Biochemist: What is the target, and where does the binder sit?

Structural biologist: It is a helix-turn-helix transcriptional regulator from Clostridia, possibly just one domain. The site is a mostly helical, hydrophobic surface bordered by acidic residues. Nothing here is measured: the structures are predicted, and each outcome reflects a model's assessment of the interface.

Biochemist: The target sequence is MLRNVIYALTSRSFLEYAIANGGKAMEVIEYIKQTMKEEGVTQMELGRRTGLTRQSVFDVLTRANPNFNTVRRIFNALDRDIDIRKKDGGELDIDKNSLYAVFEREAPGFGKLKAILEAMGYEFQYVRK

The starting minibinder is DDDDDDDDDDEEIEKKIMELIEMLREIPMTKDSFRLIRRMIRRLRKEIAALSRRERSRRRRRRRRWFGLLLRVIEVVALNRYRRFERRQRRRS

The two are predicted to dock like this:
Amino acid sequence: MLRNVIYALTSRSFLEYAIANGGKAMEVIEYIKQTMKEEGVTQMELGRRTGLTRQSVFDVLTRANPNFNTVRRIFNALDRDIDIRKKDGGELDIDKNSLYAVFEREAPGFGKLKAILEAMGYEFQYVRK
Amino acid sequence: DDDDDDDDDDEEIEKKIMELIEMLREIPMTKDSFRLIRRMIRRLRKEIAALSRRERSRRRRRRRRWFGLLLRVIEVVALNRYRRFERRQRRRS
């Protein structure tokens, strides 16, 4: 009982923080940078692969709030993808493509989507293609 | 200028959205719970639309678009879980 009350208050505080700050995307940017280092991919080459301008690539890597479409485009250029899983490891109870369609159409910031999914018990996982 | 009542309205909408998220996490998806969730979403969309008609603050408009995204994700998740529930019912008949 007490643990459930503490969890609920924590969940509400996290959601309120995520709404107010747009959710943080720092860890995905660190993942992108590390993947570029492992694969020997420069910012110039990433721009070539994605069709993003040099400035857009720089902005993504130095700012904390790229949109979902840009992040996924970069992931695909690095032979990676963004998967959706349940946090508890259980069997997924939704069609991922239904969610990807919403994300692609609405083009929201990556950090905001991460926060929304996590509040509902899901998470993004970064995977090799 | 900025009206504290408008921020209170957004806070109330946020609390209702958190209630929807908790329902998705805690309540099994049935026909009755899906109907309830859809009704709550529809009501919230009306509230947001009413507030947005008069809104001049760029900050508040962006926040309300964000609420719209939240509700759309909630709706998709609820619909997917309900369709899965329906498929399981059919397999047992």

How do they meet?

Structural biologist: The binder's third helix runs from target Leu15, past Ile116 and Met120, to a loop carrying Glu91 and Asp93. Its first helix contacts target Ala119 and Met120.

Biochemist: All mutations are in the binder, each candidate building on the current lead. What does L69Y+V76L do?

Structural biologist: Predicted affinity falls sharply. Tyr69 reaches target Leu113 instead of Ile116, Leu76 trades target Ser98 for Val102, and binder Val73 also loses Ile116. The larger side chains may keep the helix from settling there.

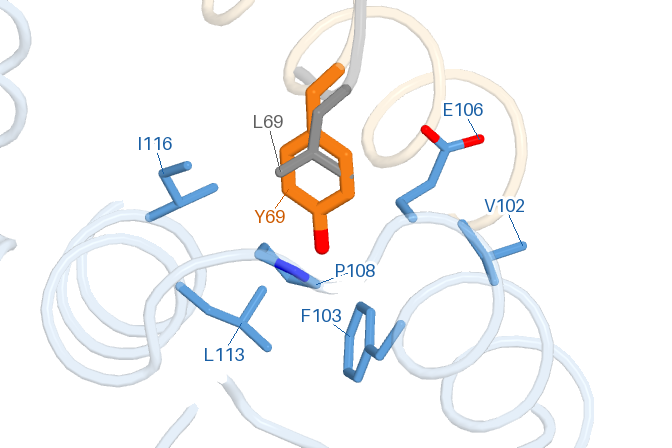
L69Y near target Glu106, Pro108, Leu113 and Ile116, with the old side chain gray, the new one orange and target residues blue. Each close-up shows one of several predicted models, with close polar atoms joined by dashes; only those that persist from model to model count as bonds in the text.

Biochemist: And R65D+V73I+R81P?

Structural biologist: Computed binding goes far down, and the binder cannot be placed reliably. Position 65 had no stable contact, whereas Val73 lay against target Ile116 and Met120. Proline is my suspect, since it disrupts helices and removes Arg81's salt bridge to target Asp93 and hydrogen bond to Tyr122.

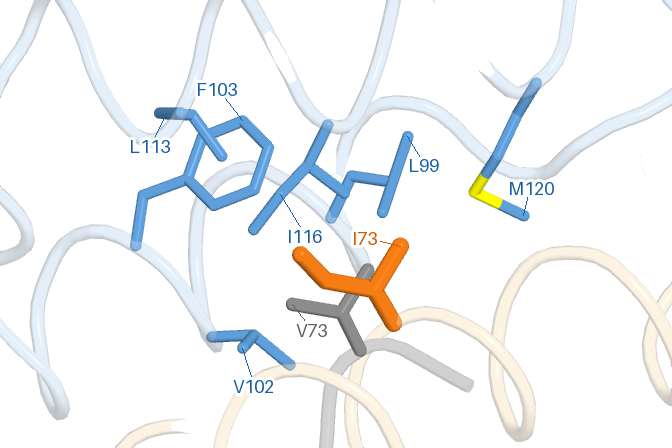
V73I beside target Phe103, Ile116 and Met120.

Biochemist: What about L69E+R72K+V77A?

Structural biologist: It is predicted to be deleterious, and the binder docks differently. Glu69 only grazes target Val102, Lys72 lacks arginine's salt bridge to target Glu106, and Ala77 leaves target Tyr122. A carboxylate probably suits neither the hydrophobic patch Leu69 covered nor the neighboring Glu106.

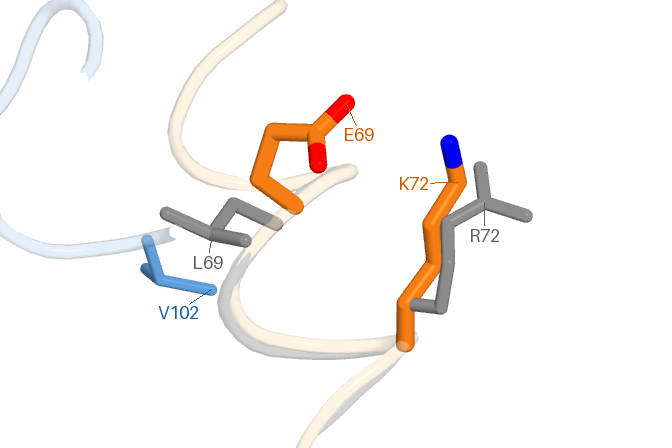
L69E and R72K near target Val102, with the old binder laid onto the new pose.

Biochemist: How does R81A+R84K fare?

Structural biologist: Predicted affinity falls steeply. Ala81 gives up target Asp93 and Tyr122. Lys84 still touches Asp93 but loses the salt bridge to target Glu91 and the hydrogen bond to Leu92's backbone. Binder Val77 gains target Met120, which apparently cannot replace charge pairing with the acidic loop.

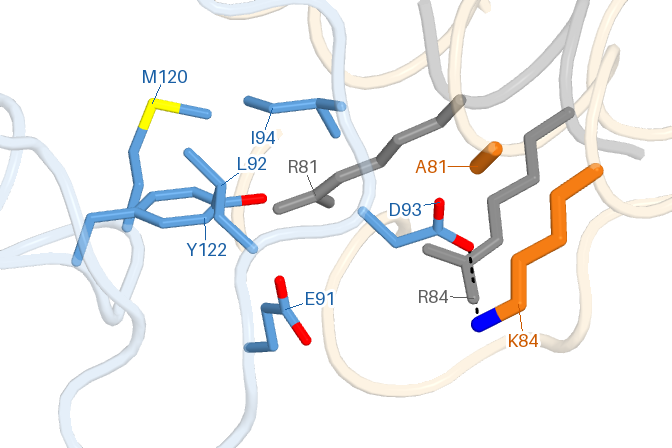
R81A and R84K facing target Glu91, Asp93 and Tyr122.

Biochemist: Take M18F+V76A+N80K.

Structural biologist: That is predicted to be strongly deleterious, leaving no dependable pose from which to read new contacts. Met18 only brushed target Ser11, but Val76 rested on target Ser98 and Leu99, and Asn80 hydrogen-bonded to the backbone of target Asp95. Disturbing those neighboring contacts may be the cost.

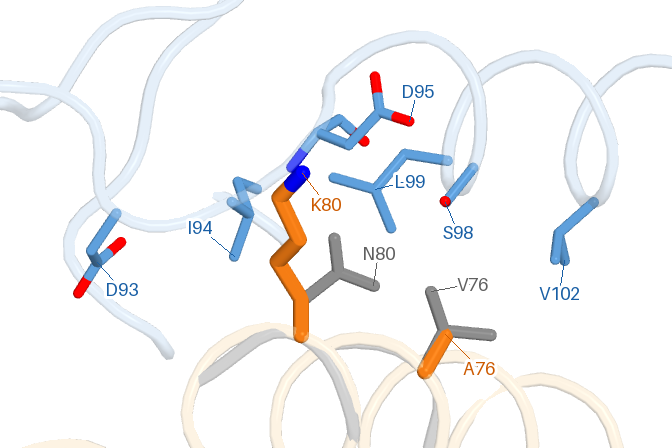
V76A and N80K laid onto the earlier pose, near target Asp95, Ser98 and Leu99.

Biochemist: What happens with M18L+W66F+L70M?

Structural biologist: Predicted affinity rises, making this the current lead. Leu18 now reaches target Leu9 and Phe14. Phe66 keeps target Leu15, Lys112 and Ile116 and adds Ala18, while flexible Met70 adds target Phe14 to its Ile116 contact. Binder Val77 also picks up target Met120. Fuller hydrophobic coverage plausibly explains the gain, though no mutation can take individual credit.

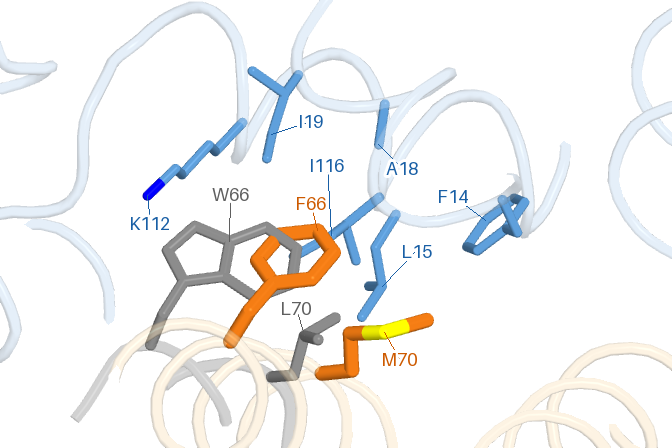
W66F and L70M among target Phe14, Leu15, Ala18 and Ile116.

Biochemist: With those carried forward, what about F66W+F67N+N80R?

Structural biologist: Computed binding goes down sharply, and the pose becomes uncertain. The starting design accommodated Trp66, so I suspect the others more. Asn67 puts a polar group where phenylalanine skimmed target Leu15, and Arg80 replaces a compact amide that hydrogen-bonded to target Ser98 and the Asp95 backbone.

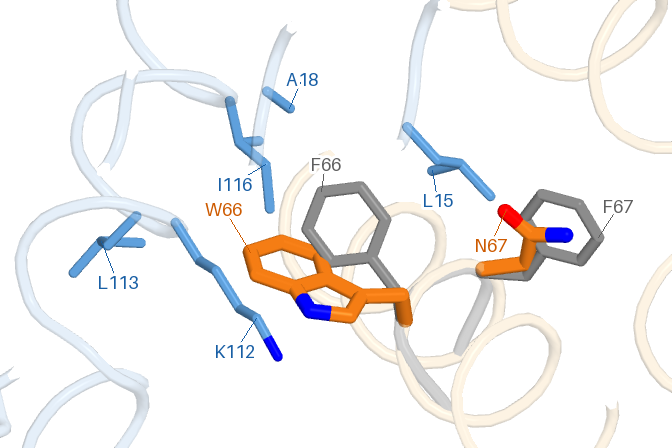
F66W and F67N laid onto the earlier pose, near target Leu15, Lys112 and Ile116.

Biochemist: And L18W+V77I+R81K?

Structural biologist: The combination is predicted to be neutral, so the current lead stays. Trp18 exchanges target Leu9 and Phe14 for Ser11, and Ile77 exchanges target Met120 for Tyr122. Lys81 loses the hydrogen bond to Tyr122 but keeps the salt bridge to target Asp93, suggesting that charge matters most there.

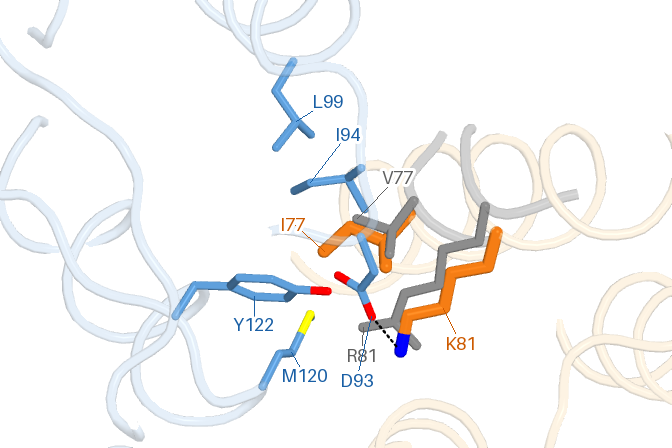
V77I and R81K beside target Asp93, Met120 and Tyr122.

Biochemist: How about L18F+R25V+R81N?

Structural biologist: Predicted affinity falls a long way. Phe18 moves to target Tyr7 and Ser11. Val25 loses arginine's contact with target Met120 and its hydrogen bond to the Ala119 backbone, while uncharged Asn81 hardly reaches target Asp93. The lost arginines seem likelier causes, given that a bulky residue at 18 was just tolerated.

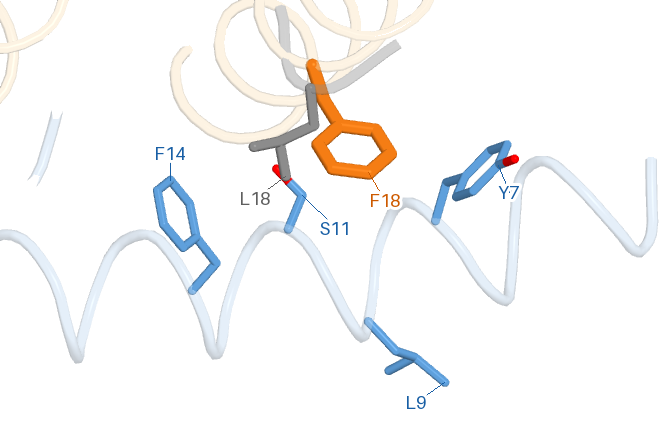
L18F near target Tyr7, Leu9, Ser11 and Phe14.

Biochemist: What does F66R+R81Q give?

Structural biologist: Computed binding goes down. Arg66 meets target Ile19 and Lys112 but abandons Leu15, Ala18 and Ile116, placing a positive charge by a lysine. Gln81 hydrogen-bonds to target Asp93 without pairing charges, and binder Asn80 loosens against target Asp95. Either mutation could contribute.

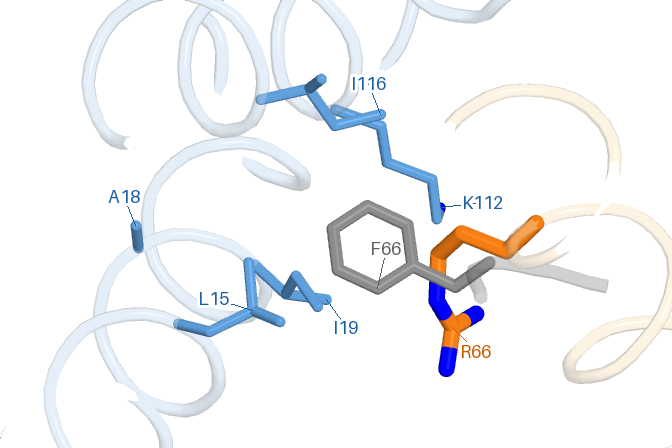
F66R among target Leu15, Ile19, Lys112 and Ile116.

Biochemist: And F66L+V77M+R81L?

Structural biologist: It is predicted to be severely deleterious. Leu66 keeps target Leu15 and Ile116 and adds Ile19, but drops Ala18 and Lys112, and binder Val73 loses Ile116. Met77 spreads across target Leu99, Met120 and Tyr122. Leu81 touches target Asp93 but cannot balance its charge, which may outweigh that added hydrophobic contact.

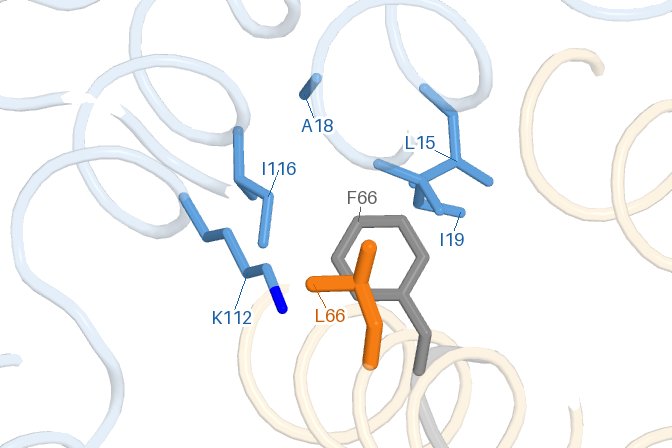
F66L near target Leu15, Ala18, Ile19 and Ile116.

Biochemist: What comes of L18V+V73I?

Structural biologist: Predicted affinity is essentially unchanged, and neither is kept. Val18 leaves target Leu9 and Phe14, only grazing Leu15, while Ile73 adds target Phe103 and Met120 to Ile116. Binder Asn80 loosens against target Asp95. Gains and losses may cancel, but Ile73 looks tolerable, supporting my earlier suspicion of Pro81.

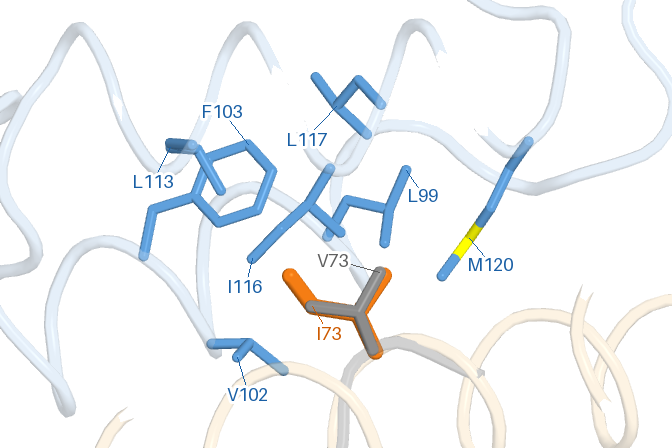
V73I among target Phe103, Ile116 and Met120.

Biochemist: Consider L24V+M70W+N80Y.

Structural biologist: Predicted affinity falls. Position 24 remains marginal at target Met120. Trp70 swaps target Phe14 for Leu15 and Ala119, and Tyr80 lies along the acidic loop without asparagine's hydrogen bonds. Binder Ile21 also loses Met120, and binder Arg84 loses close contact with target Asp93, so the large rings may displace their neighbors.

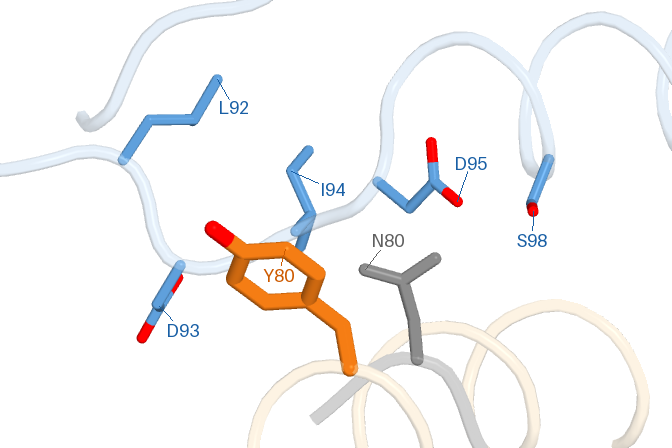
N80Y alongside target Asp93, Ile94, Asp95 and Ser98.

Biochemist: What about F67W+R72Y+V73M?

Structural biologist: Computed binding goes down steeply, and the pose shifts. Trp67 makes no lasting contact, and Tyr72 loses the salt bridge to target Glu106. Met73 adds target Phe103, Leu113, Leu117 and Met120, but binder Phe66, Leu69 and Ile74 lose target Leu15, Ile116 and Met120, respectively. Even with binder Leu18 gaining Leu15, the helix seems less well seated.

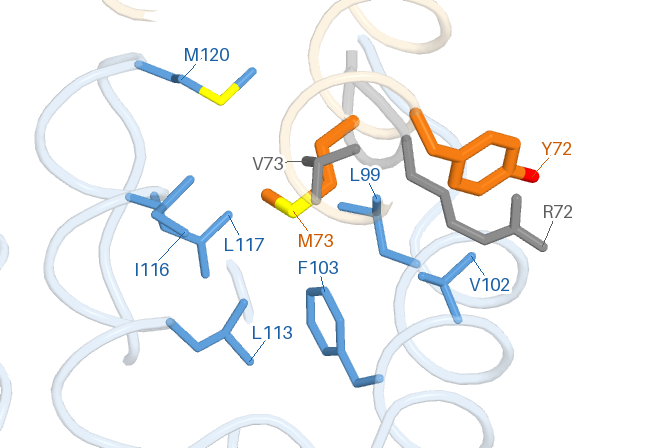
R72Y and V73M near target Val102, Phe103, Leu113 and Met120.

Biochemist: And E22A+R72K?

Structural biologist: This pair is predicted to be beneficial and joins the current lead. Position 22 has no stable target contact before or after. Lys72 keeps the salt bridge to target Glu106, gives up Val102, and avoids arginine's close approach to the like-charged target Arg105, which may relieve repulsion. Binder Glu14 gains a hydrogen bond to target Leu15's backbone, while binder Asn80 loosens against target Asp95. Neither mutation is isolated, but Lys72 now looks less likely to explain the loss with L69E+R72K+V77A.

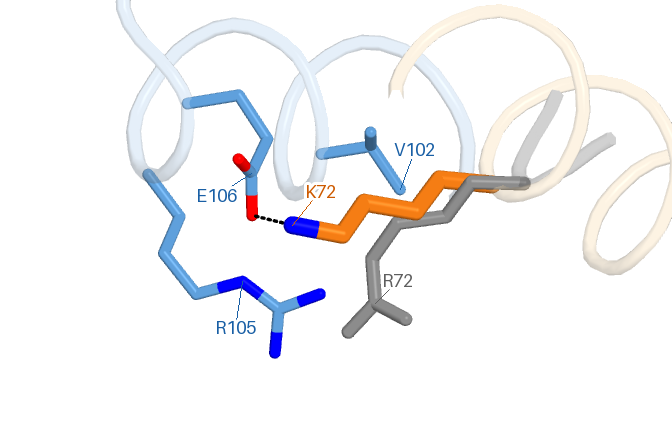
R72K beside target Val102, Arg105 and Glu106.

Biochemist: From there, what does V76I+R84K do?

Structural biologist: Computed binding goes down. Ile76 keeps target Ser98 and Leu99 and adds Val102. Lys84 loses the salt bridge to target Glu91 and scarcely contacts Asp93. Lysine may be too short to span that gap, although the extra bulk at 76 could also contribute.

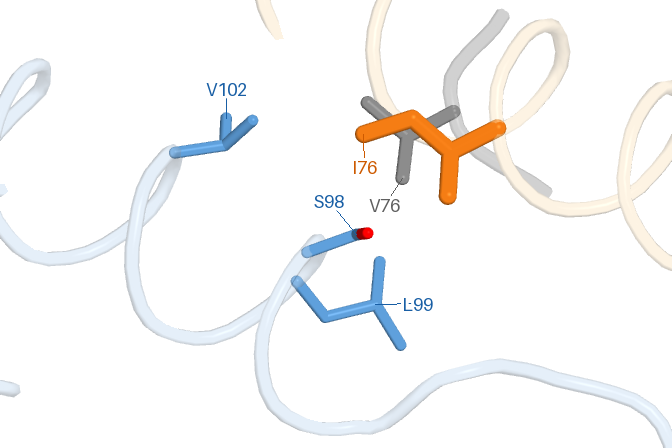
V76I against target Ser98, Leu99 and Val102.

Biochemist: How does R38M+I74L+R81K compare?

Structural biologist: Computed binding holds about level, so the current lead stands. Position 38, in the second helix, stays off the interface, and Leu74 contacts target Met120 as isoleucine did. Lys81 again preserves the Asp93 salt bridge without the Tyr122 hydrogen bond. Elsewhere, binder Glu11 pairs with target Arg12, while binder Glu14 loses a hydrogen bond to target Phe14's backbone.

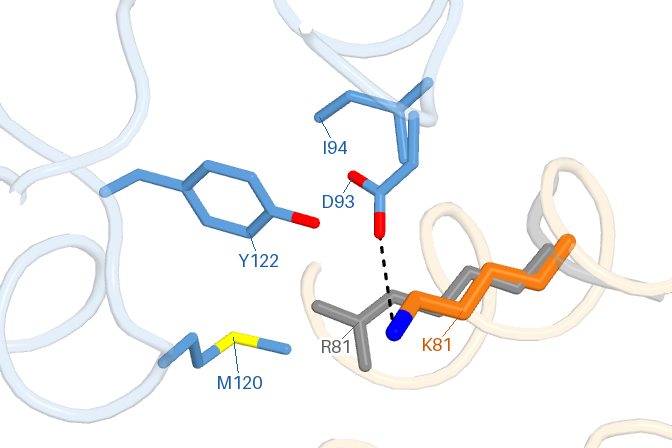
R81K near target Asp93 and Tyr122.

Biochemist: And R63W+V73I+V76I?

Structural biologist: Predicted affinity falls, and the contacts do not explain why. Trp63 retains target Leu15, Ile73 adds target Phe103 and Met120, and Ile76 adds target Val102. Crowding is possible, since every candidate that enlarges Val76 does worse, though always alongside other mutations.

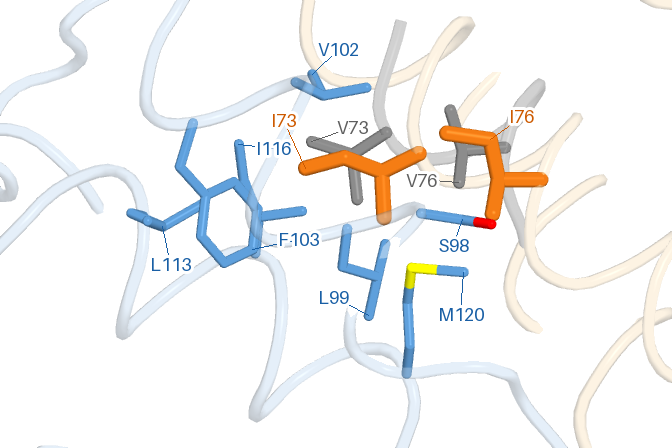
V73I and V76I near target Leu99, Val102, Phe103 and Ile116.

Biochemist: What about R25H+R63V+V77A?

Structural biologist: That is predicted to be strongly deleterious. His25 hydrogen-bonds to the backbone of target Met120 instead of Ala119, Val63 loses target Leu15, and Ala77 keeps target Ile94 but loses Met120 and Tyr122. Binder Arg81 also loses its Tyr122 hydrogen bond and some contact with target Asp93. Binder Val76 and Asn80 gain loop contacts, apparently too little to offset the shorter side chains.

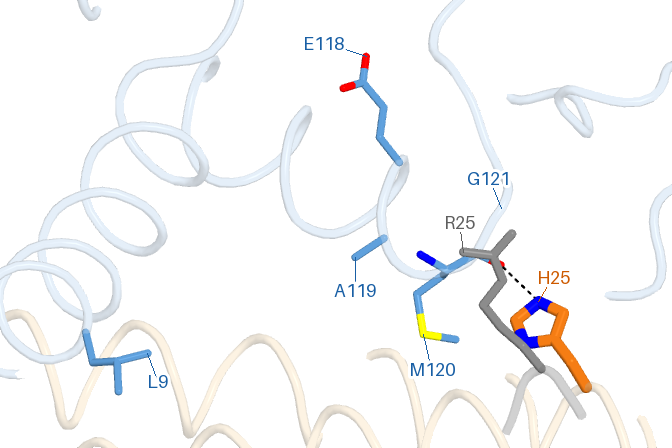
R25H beside target Ala119 and Met120.

Biochemist: Which design comes out best overall?

Structural biologist: The one carrying M18L+E22A+W66F+L70M+R72K, with a confidently modelled interface and higher predicted affinity than the start.

Its sequence is DDDDDDDDDDEEIEKKILELIAMLREIPMTKDSFRLIRRMIRRLRKEIAALSRRERSRRRRRRRRFFGLMLKVIEVVALNRYRRFERRQRRRS

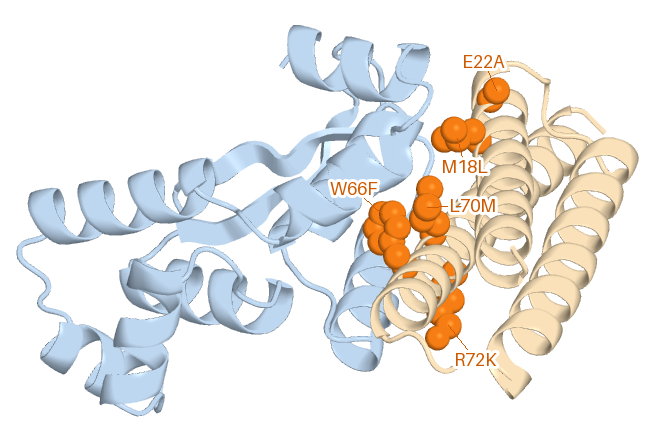
The final complex, with the target pale blue, the binder pale orange and side chains that differ from the start as orange spheres.

Biochemist: So what does this target want from a binder?

Structural biologist: Mutations came in groups, so individual preferences are inferences. The predictions favor a hydrophobic third-helix face, with binder Phe66, Leu69, Met70 and Val73 around target Ile116, Val76 against target Ser98 and Leu99, and Ile74 and Val77 at target Met120. From the first helix, Leu18 meets target Phe14, while Ile21 and Arg25 hold target Ala119 and Met120. Conservative hydrophobic swaps at 73, 74 and 77 appear tolerable.

Along the acidic border, they favor binder Lys72 for target Glu106, arginine or lysine at 81 for target Asp93, and Arg84 for target Glu91, with compact Asn80 hydrogen-bonding to the loop backbone. They disfavor removing the charge at 81, shortening Arg25 or Arg84, putting charges at 66 or 69, shrinking Val77, and adding bulk at 76 or 80.